Nanobody substitutions against a DUF5329 domain-containing protein

Target sequence: MQKMILPALLLSVFTSAQAITPQADGEVQQLLSFVGKSQCTFIRSGSSYSAKEAQDHLSMKYGKAKDKISSSEDFINEVASKSYLTGKPYSVQCPKTSEQPAKNWLNTELKRLRGAQKS

Starting nanobody, numbered sequentially along the chain: EVQLVESGGGLVQAGGSLRLSCAASGRTFSIDVMGWFRQAPGKERTFVARIRMSDGITYYADSVKGRFTISRDNAKNTVYLQMNSLKPEDTAIYYCAAETDDWRLPEDIYWGQGTQVTVSS

Folding the sequences together gives this model.
Amino acid sequence: MQKMILPALLLSVFTSAQAITPQADGEVQQLLSFVGKSQCTFIRSGSSYSAKEAQDHLSMKYGKAKDKISSSEDFINEVASKSYLTGKPYSVQCPKTSEQPAKNWLNTELKRLRGAQKS
Amino acid sequence: EVQLVESGGGLVQAGGSLRLSCAASGRTFSIDVMGWFRQAPGKERTFVARIRMSDGITYYADSVKGRFTISRDNAKNTVYLQMNSLKPEDTAIYYCAAETDDWRLPEDIYWGQGTQVTVSS
Repeated sequence: MQKMILPALLLSVFTSAQAITPQADGEVQQLLSFVGKSQCTFIRSGSSYSAKEAQDHLSMKYGKAKDKISSSEDFINEVASKSYLTGKPYSVQCPKTSEQPAKNWLNTELKRLRGAQKS
Repeated sequence: EVQLVESGGGLVQAGGSLRLSCAASGRTFSIDVMGWFRQAPGKERTFVARIRMSDGITYYADSVKGRFTISRDNAKNTVYLQMNSLKPEDTAIYYCAAETDDWRLPEDIYWGQGTQVTVSS
């Protein structure tokens, strides 16, 4: 006999993420604030931008992408770290440090934000 | 702002050729890269080819390598897509795109209105 209980497997069939959650949106807003409050220079294709210019631009890109991503990791990987057409990575250079990929810099902050919540 | 106008679309038999043009106007000094995307009915827009306007370096989607050639005329702020050996699967609306490298502009990607390419067997 065996009717069964079709359990949790039905839950996972529709994991196509469509909209970002409020928690992930909050994390993205914290990352954008972190960009704008930094003392860093942001670099795209050899041109330098202030922290405020970077914050404004990435906020615009986020607004256009918001319905197509589902997490803070998606924001970092697909929106904030590279150009759309070429995929060229953005860079950041903070005082007294060497230039590094914006992807790495933002991922470090995301980890810090999440670790601070545990404390 | 930047405006992009495509032309050159149409109906062509399989194995034939078409040449698309995209003319940019407005604040064109900030354009870093221009390119072509296409959208078949019911599908997402997909990359076809791009060219960096400063030095002419090109990149192509695997599906079009060897058949399509992108080129530029910087004096006219225009790019061209020469499409040879066309197949029915190339049928789509072809969109021109321009990406700026200046984060001070309100947009970083500008799109044309599209031009239809139809390849019949």

All structures and binding effects here are inferred by computation, not observed in experiments.

Q: Would Pro106Lys with Asp108Glu, both in CDR3, improve predicted binding over the starting nanobody?

A: Yes, a predicted improvement, and both carry forward. Asp108 hydrogen-bonded to target His57. The longer Glu108 forms salt bridges with target Arg44 and Lys61 and hydrogen bonds with Tyr90 and the Tyr84 backbone. Lys106, like the proline, only grazes target Met60. The glutamate's reach is the likelier cause, though it is not tested alone.

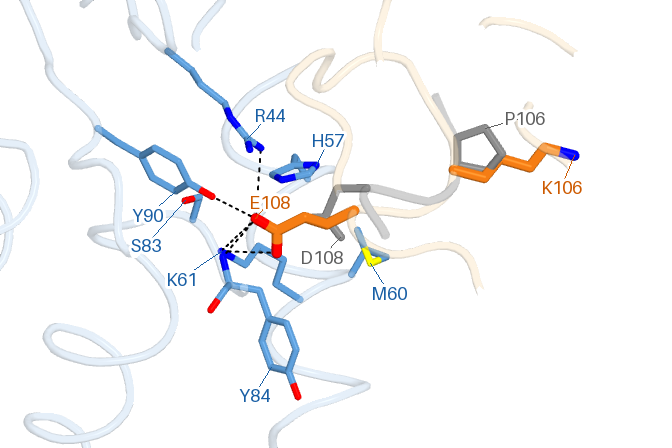
Asp108Glu and Pro106Lys near target Arg44, Met60 and Lys61, with old side chains gray, new ones orange and target residues blue. Dashes in these pictures mark polar contacts in a single prediction; only those that persist from model to model count as bonds in the text.

Q: What is the predicted verdict on Glu99Tyr with Trp103Tyr in CDR3: tighter, looser or the same?

A: Far looser, with no reliable placement on the target. Glu99 paired with target Arg44 and hydrogen-bonded to Ser83 and the backbone of Tyr84 and Leu85, a network tyrosine seems ill suited to keep. Trp103 lay against target Tyr49, His57 and their neighbors. Either change could be responsible.

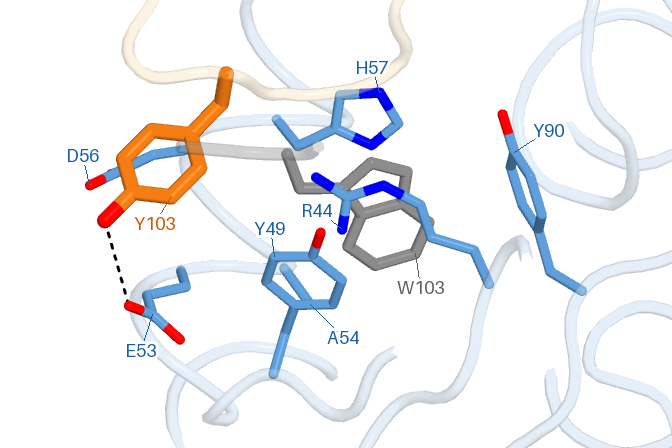
Trp103Tyr near target Tyr49, His57 and Tyr90.

Q: Could you tell me whether Asp32Phe in CDR1 improves predicted affinity?

A: No, predicted affinity drops, and the binding arrangement becomes uncertain. Asp32 only brushed target Lys88, so lost contacts explain little. A bulky, nonpolar ring may sit poorly at this polar edge.

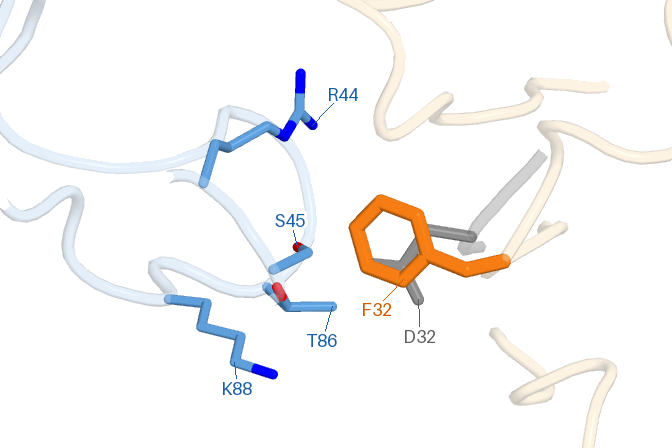
Asp32Phe near target Arg44, Ser45 and Lys88.

Q: Would adding Glu99His and Arg104Asp in CDR3 improve the best design so far?

A: No, a large predicted setback, leaving no dependable model of the complex. Histidine lacks the negative charge that paired Glu99 with target Arg44. Arg104 formed a salt bridge with target Glu53, which aspartate would be expected to repel.

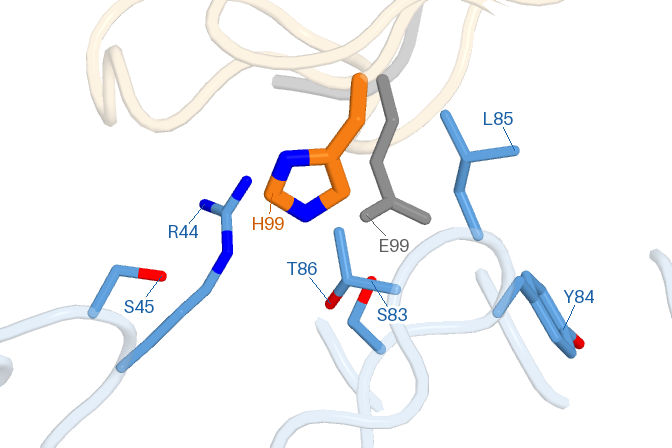
Glu99His near target Arg44, Ser83 and Leu85.

Q: Is Glu108Ala in CDR3 predicted to bind tighter, looser or the same?

A: Far looser, and no convincing complex emerges. Alanine can make neither the salt bridges to target Arg44 and Lys61 nor the hydrogen bond to Tyr90. As the only substitution, it shows how much this design depends on the glutamate.

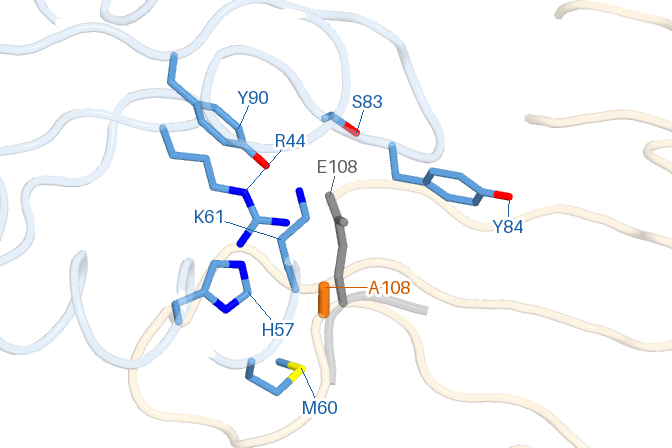
Glu108Ala near target Arg44, Lys61 and Tyr90.

Q: Does Arg50Tyr in CDR2 with Asp101Gln in CDR3 raise predicted affinity?

A: Yes, predicted affinity rises greatly, and both join the best design so far. Arg50 hardly met the target, whereas Tyr50 rests on its Thr86 and Lys88, perhaps helped by removing a positive charge near that lysine. Asp101 touched target Arg44 and bonded to Tyr49 through its backbone. The longer, neutral Gln101 hydrogen-bonds to Arg44 and His57 and lies against Tyr49.

The binder also shifts. Its Asp32 now hydrogen-bonds to target Tyr49, its Arg52 meets Ser45 and its Tyr59 meets Lys88, while its Glu99 loses the salt bridge to Arg44. Neither substitution can be credited alone.

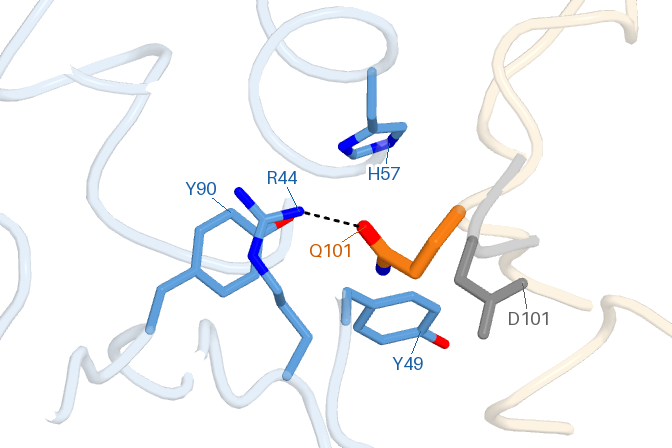
Asp101Gln near target Arg44, Tyr49 and His57, with the old binder laid onto the new pose.

Q: Would Gln101Asp with Glu108Asp in CDR3 make a better binder?

A: No, a large predicted setback. Asp101 loses the glutamine's hydrogen bonds to target Arg44 and His57. Asp108 forms a salt bridge with target Lys61 but gives up the glutamate's contact with Tyr84. The binder shifts, bringing its Arg52 near the like-charged target Lys88. Reach appears to matter more here than added charge pairing.

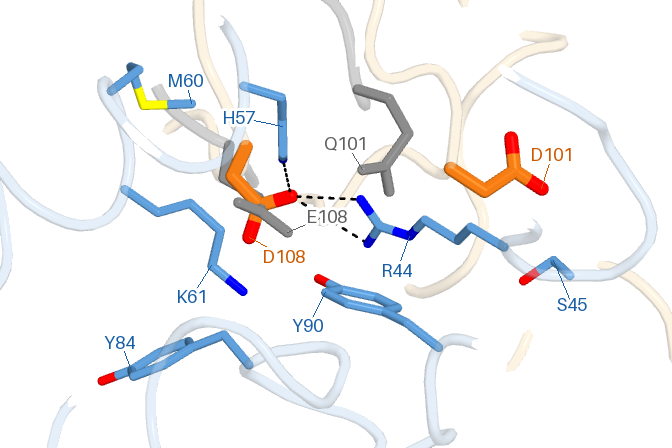
Glu108Asp and Gln101Asp near target Arg44, His57 and Lys61.

Q: What is the predicted verdict on Asp32Glu in CDR1?

A: Far looser. Glu32 trades the hydrogen bond to target Tyr49 for a salt bridge with Arg44 and a hydrogen bond to Ser45. The binder moves, and its Gln101 loses its bonds to target Arg44 and His57. One extra methylene seems to disrupt more than the new salt bridge repays.

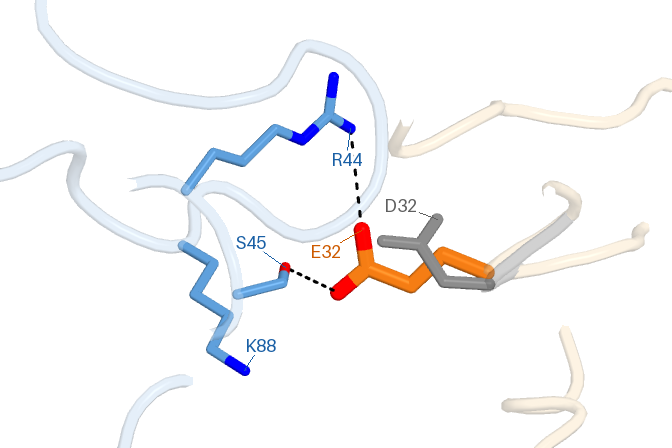
Asp32Glu near target Arg44 and Ser45, with the old binder laid onto the new pose.

Q: Might Asp32Arg in CDR1 with Tyr50His in CDR2 improve predicted affinity?

A: No, predicted affinity falls steeply, and the binder's placement is unresolved. Arginine replaces the aspartate bonded to target Tyr49 and could repel nearby Arg44. Histidine offers less surface than tyrosine to target Thr86 and Lys88.

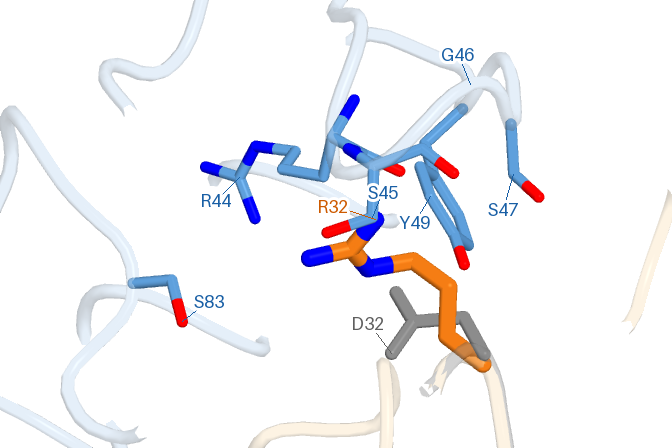
Asp32Arg near target Arg44 and Tyr49, with the variant laid onto the earlier design's pose.

Q: Would swapping in Tyr59Asn in CDR2 and Thr100Ser in CDR3 be an improvement?

A: No, a large predicted setback. Tyr59 leaned on target Lys88, while the smaller asparagine makes no lasting contact. Thr100 barely met target His57, and Ser100 gains a backbone hydrogen bond to Arg44. That evidently does not compensate, and binder Asp32 also loses its bond to target Tyr49.

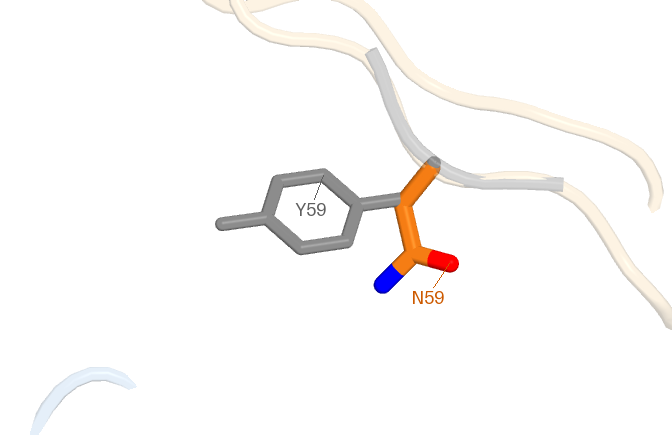
Tyr59Asn, with the old binder laid onto the new pose and no target residue close enough to draw.

Q: Is Tyr50Ser in CDR2 with Trp103Tyr in CDR3 predicted to be tighter, looser or the same?

A: Far looser. Ser50 hydrogen-bonds to the target's Leu85 backbone but gives up the ring's contact with Thr86 and Lys88. Tyr103 keeps the tryptophan's contacts with target Asp56 and His57 and adds Glu53. This points tentatively to position 50, although framework Trp111 also loses touch with target Leu85.

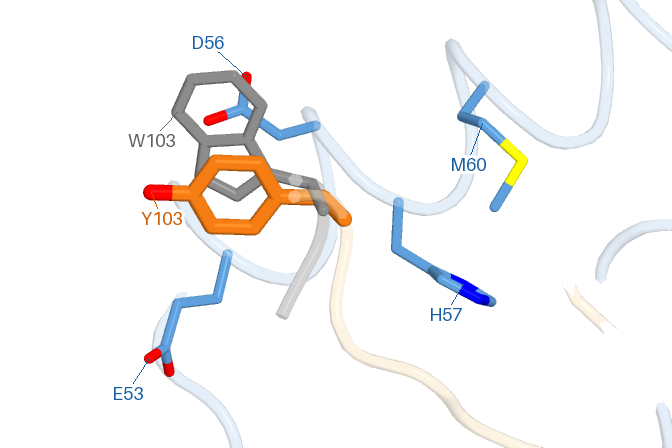
Trp103Tyr near target Glu53, Asp56 and His57.

Q: Does predicted affinity improve with Asp32Ser in CDR1 and Glu107Pro in CDR3?

A: No, it is predicted to drop sharply, with no trustworthy arrangement of the two proteins. Serine may be too short to replace aspartate's hydrogen bond to target Tyr49. Proline removes the salt bridge to target Lys64 and could constrain the loop.

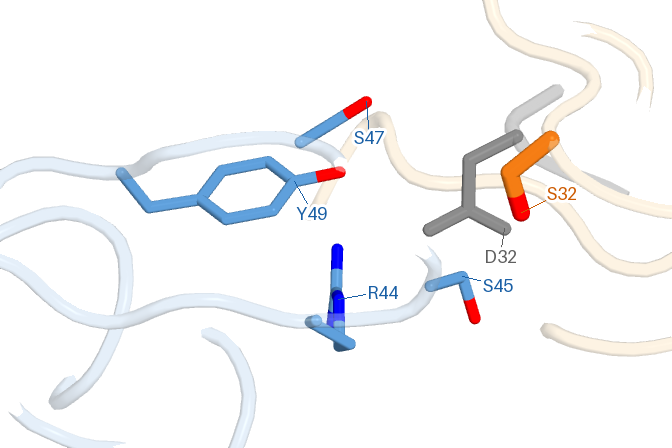
Asp32Ser near target Arg44, Ser45 and Tyr49.

Q: Would Tyr50Phe in CDR2 with Ala97Gly in CDR3 improve on the best design so far?

A: No, a predicted setback. The binder shifts, and Phe50 merely grazes target Leu85 instead of resting on Thr86 and Lys88. Glycine loses the contact that alanine's methyl group made with Leu85. The tyrosine hydroxyl may matter, but this pair cannot establish that.

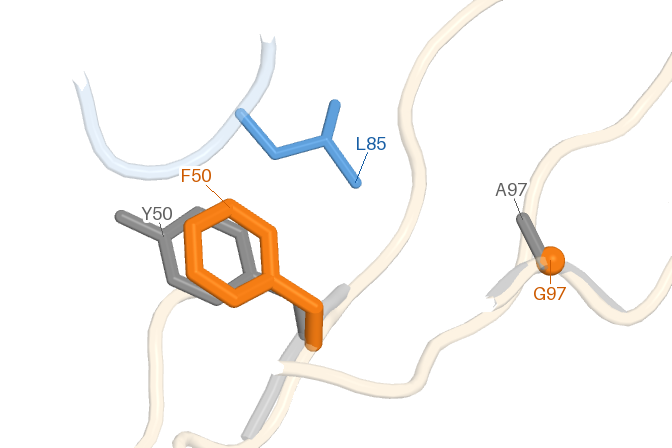
Tyr50Phe and Ala97Gly near target Leu85, with the old binder laid onto the new pose.

Q: What is the predicted verdict on Tyr50Leu in CDR2 with Lys106Arg in CDR3?

A: Looser. Leu50 leaves target Thr86 and Lys88 for Met4 and Leu85. Arg106 only skims target Met60 and lacks Lys106's backbone hydrogen bond to Lys64. As the binder moves, its Asp32, Arg52 and Tyr59 lose their contacts, which probably outweighs the new nonpolar ones.

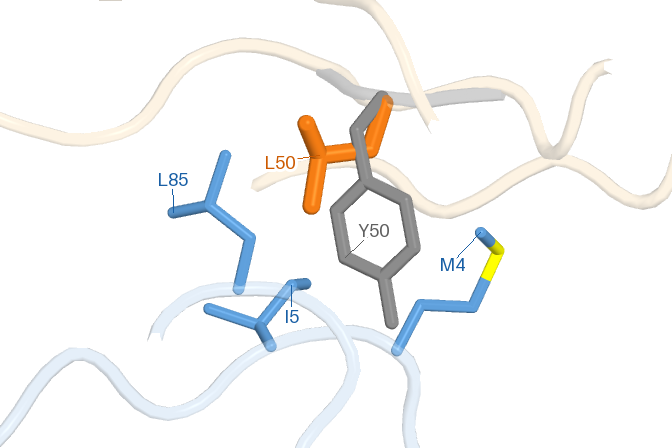
Tyr50Leu near target Met4 and Leu85, with the old binder laid onto the new pose.

Q: Could you say whether Val33Asn in CDR1 with Trp103Asn in CDR3 improves predicted affinity?

A: No, predicted affinity drops greatly, and the modelled complex is unreliable. Val33 lightly touched target Ser45, Leu85 and Thr86, while Trp103 lay on Asp56 and His57. Both become polar amides, but the contacts do not reveal which does the harm.

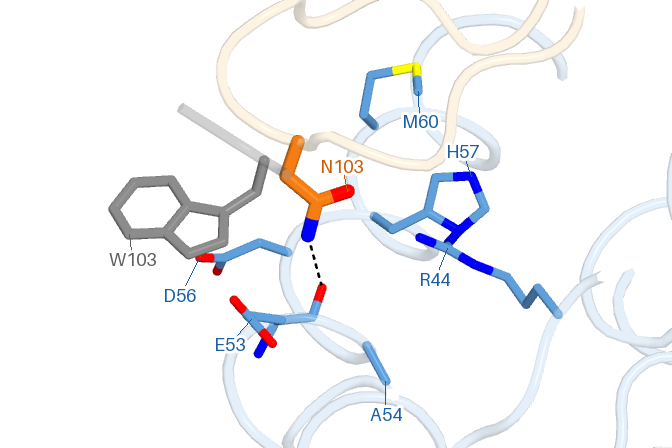
Trp103Asn near target Asp56 and His57.

Q: Would Glu99Phe with Gln101Asn in CDR3 give a better design?

A: No, a large predicted setback, without a credible binding arrangement. Phenylalanine cannot make Glu99's hydrogen bonds to target Ser83 and the backbone of Tyr84 and Leu85. Asparagine keeps glutamine's amide but may be too short to bridge target Arg44 and His57.

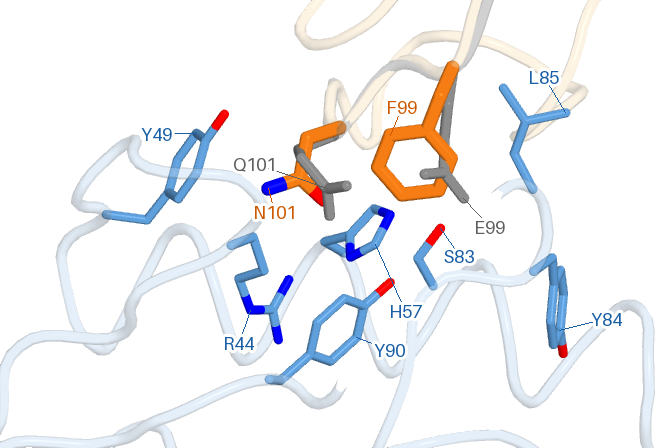
Gln101Asn and Glu99Phe near target Arg44, His57 and Ser83, with the variant laid onto the earlier design's pose.

Q: Is Asp32Gly in CDR1 with Arg52Gly in CDR2 predicted to bind tighter, looser or the same?

A: Far looser. Removing these side chains costs the hydrogen bond to target Tyr49 and most of the contact with Ser45. The binder shifts, and its Tyr50 and Tyr59 both leave target Lys88. The glycines may also make the loops too flexible.

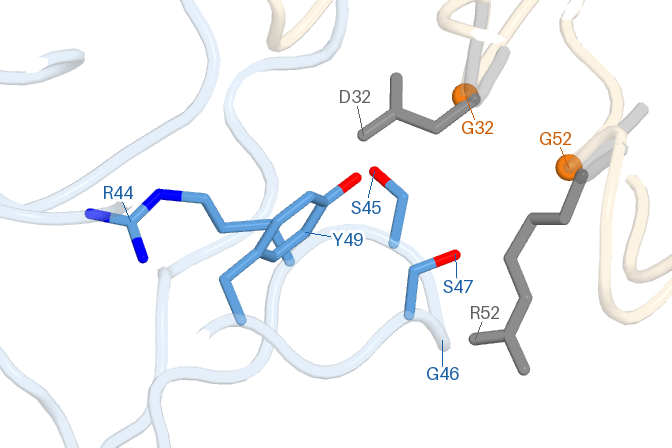
Asp32Gly and Arg52Gly near target Ser45 and Tyr49.

Q: Does Trp103Ala in CDR3 improve predicted affinity?

A: Yes, predicted affinity improves, and the substitution is kept. Ala103 still touches target Asp56 but no longer His57, and binder Glu108 loses its hydrogen bond to that histidine. These contacts do not explain the gain. The large ring is evidently dispensable in this design, so the earlier losses involving position 103 need not reflect its removal.

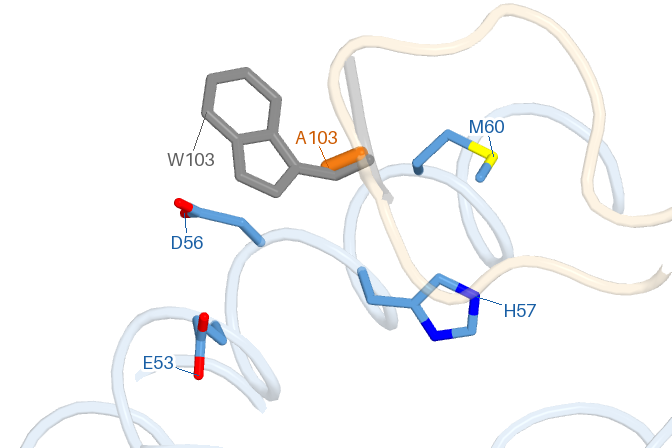
Trp103Ala near target Asp56 and His57.

The best design overall carries Arg50Tyr, Asp101Gln, Trp103Ala, Pro106Lys and Asp108Glu. It has a confidently modelled interface and is predicted to bind far better than the starting nanobody.

Final sequence: EVQLVESGGGLVQAGGSLRLSCAASGRTFSIDVMGWFRQAPGKERTFVAYIRMSDGITYYADSVKGRFTISRDNAKNTVYLQMNSLKPEDTAIYYCAAETQDARLKEEIYWGQGTQVTVSS

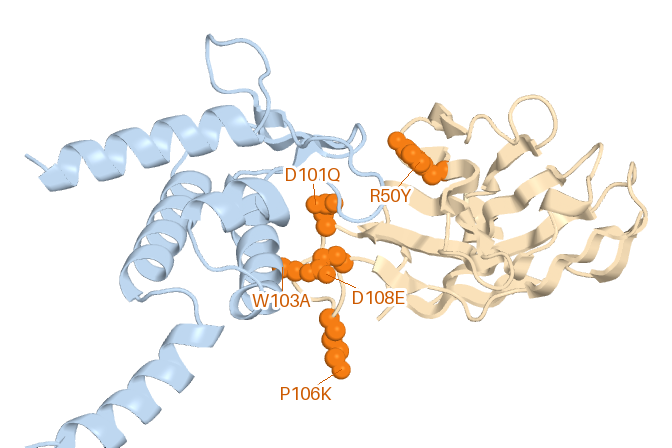
The final complex, with the target pale blue, the binder pale orange and side chains that differ from the start as orange spheres.

Q: What does this target want from a binder?

A: The predictions favor polar side chains of the right length in CDR3: Glu99 for target Ser83 and the adjoining backbone, Gln101 between target Arg44 and His57, and Glu108 against target Met60, Lys61 and Tyr84. Binder Lys106 and Glu107 engage target Lys64, and a small alanine beats tryptophan at position 103. In CDR1, the short Asp32 suits target Tyr49, and in CDR2, tyrosines at 50 and 59 suit target Lys88. Binder Phe37, Ala97, Ile109 and Trp111 give target Leu85 nonpolar cover.

The predictions argue against replacing Asp32, putting rings at 99, shortening 101 or 108, or giving up Tyr50, though much of that evidence comes from paired substitutions. They also disfavor a new salt bridge that comes at the cost of the surrounding hydrogen bonds.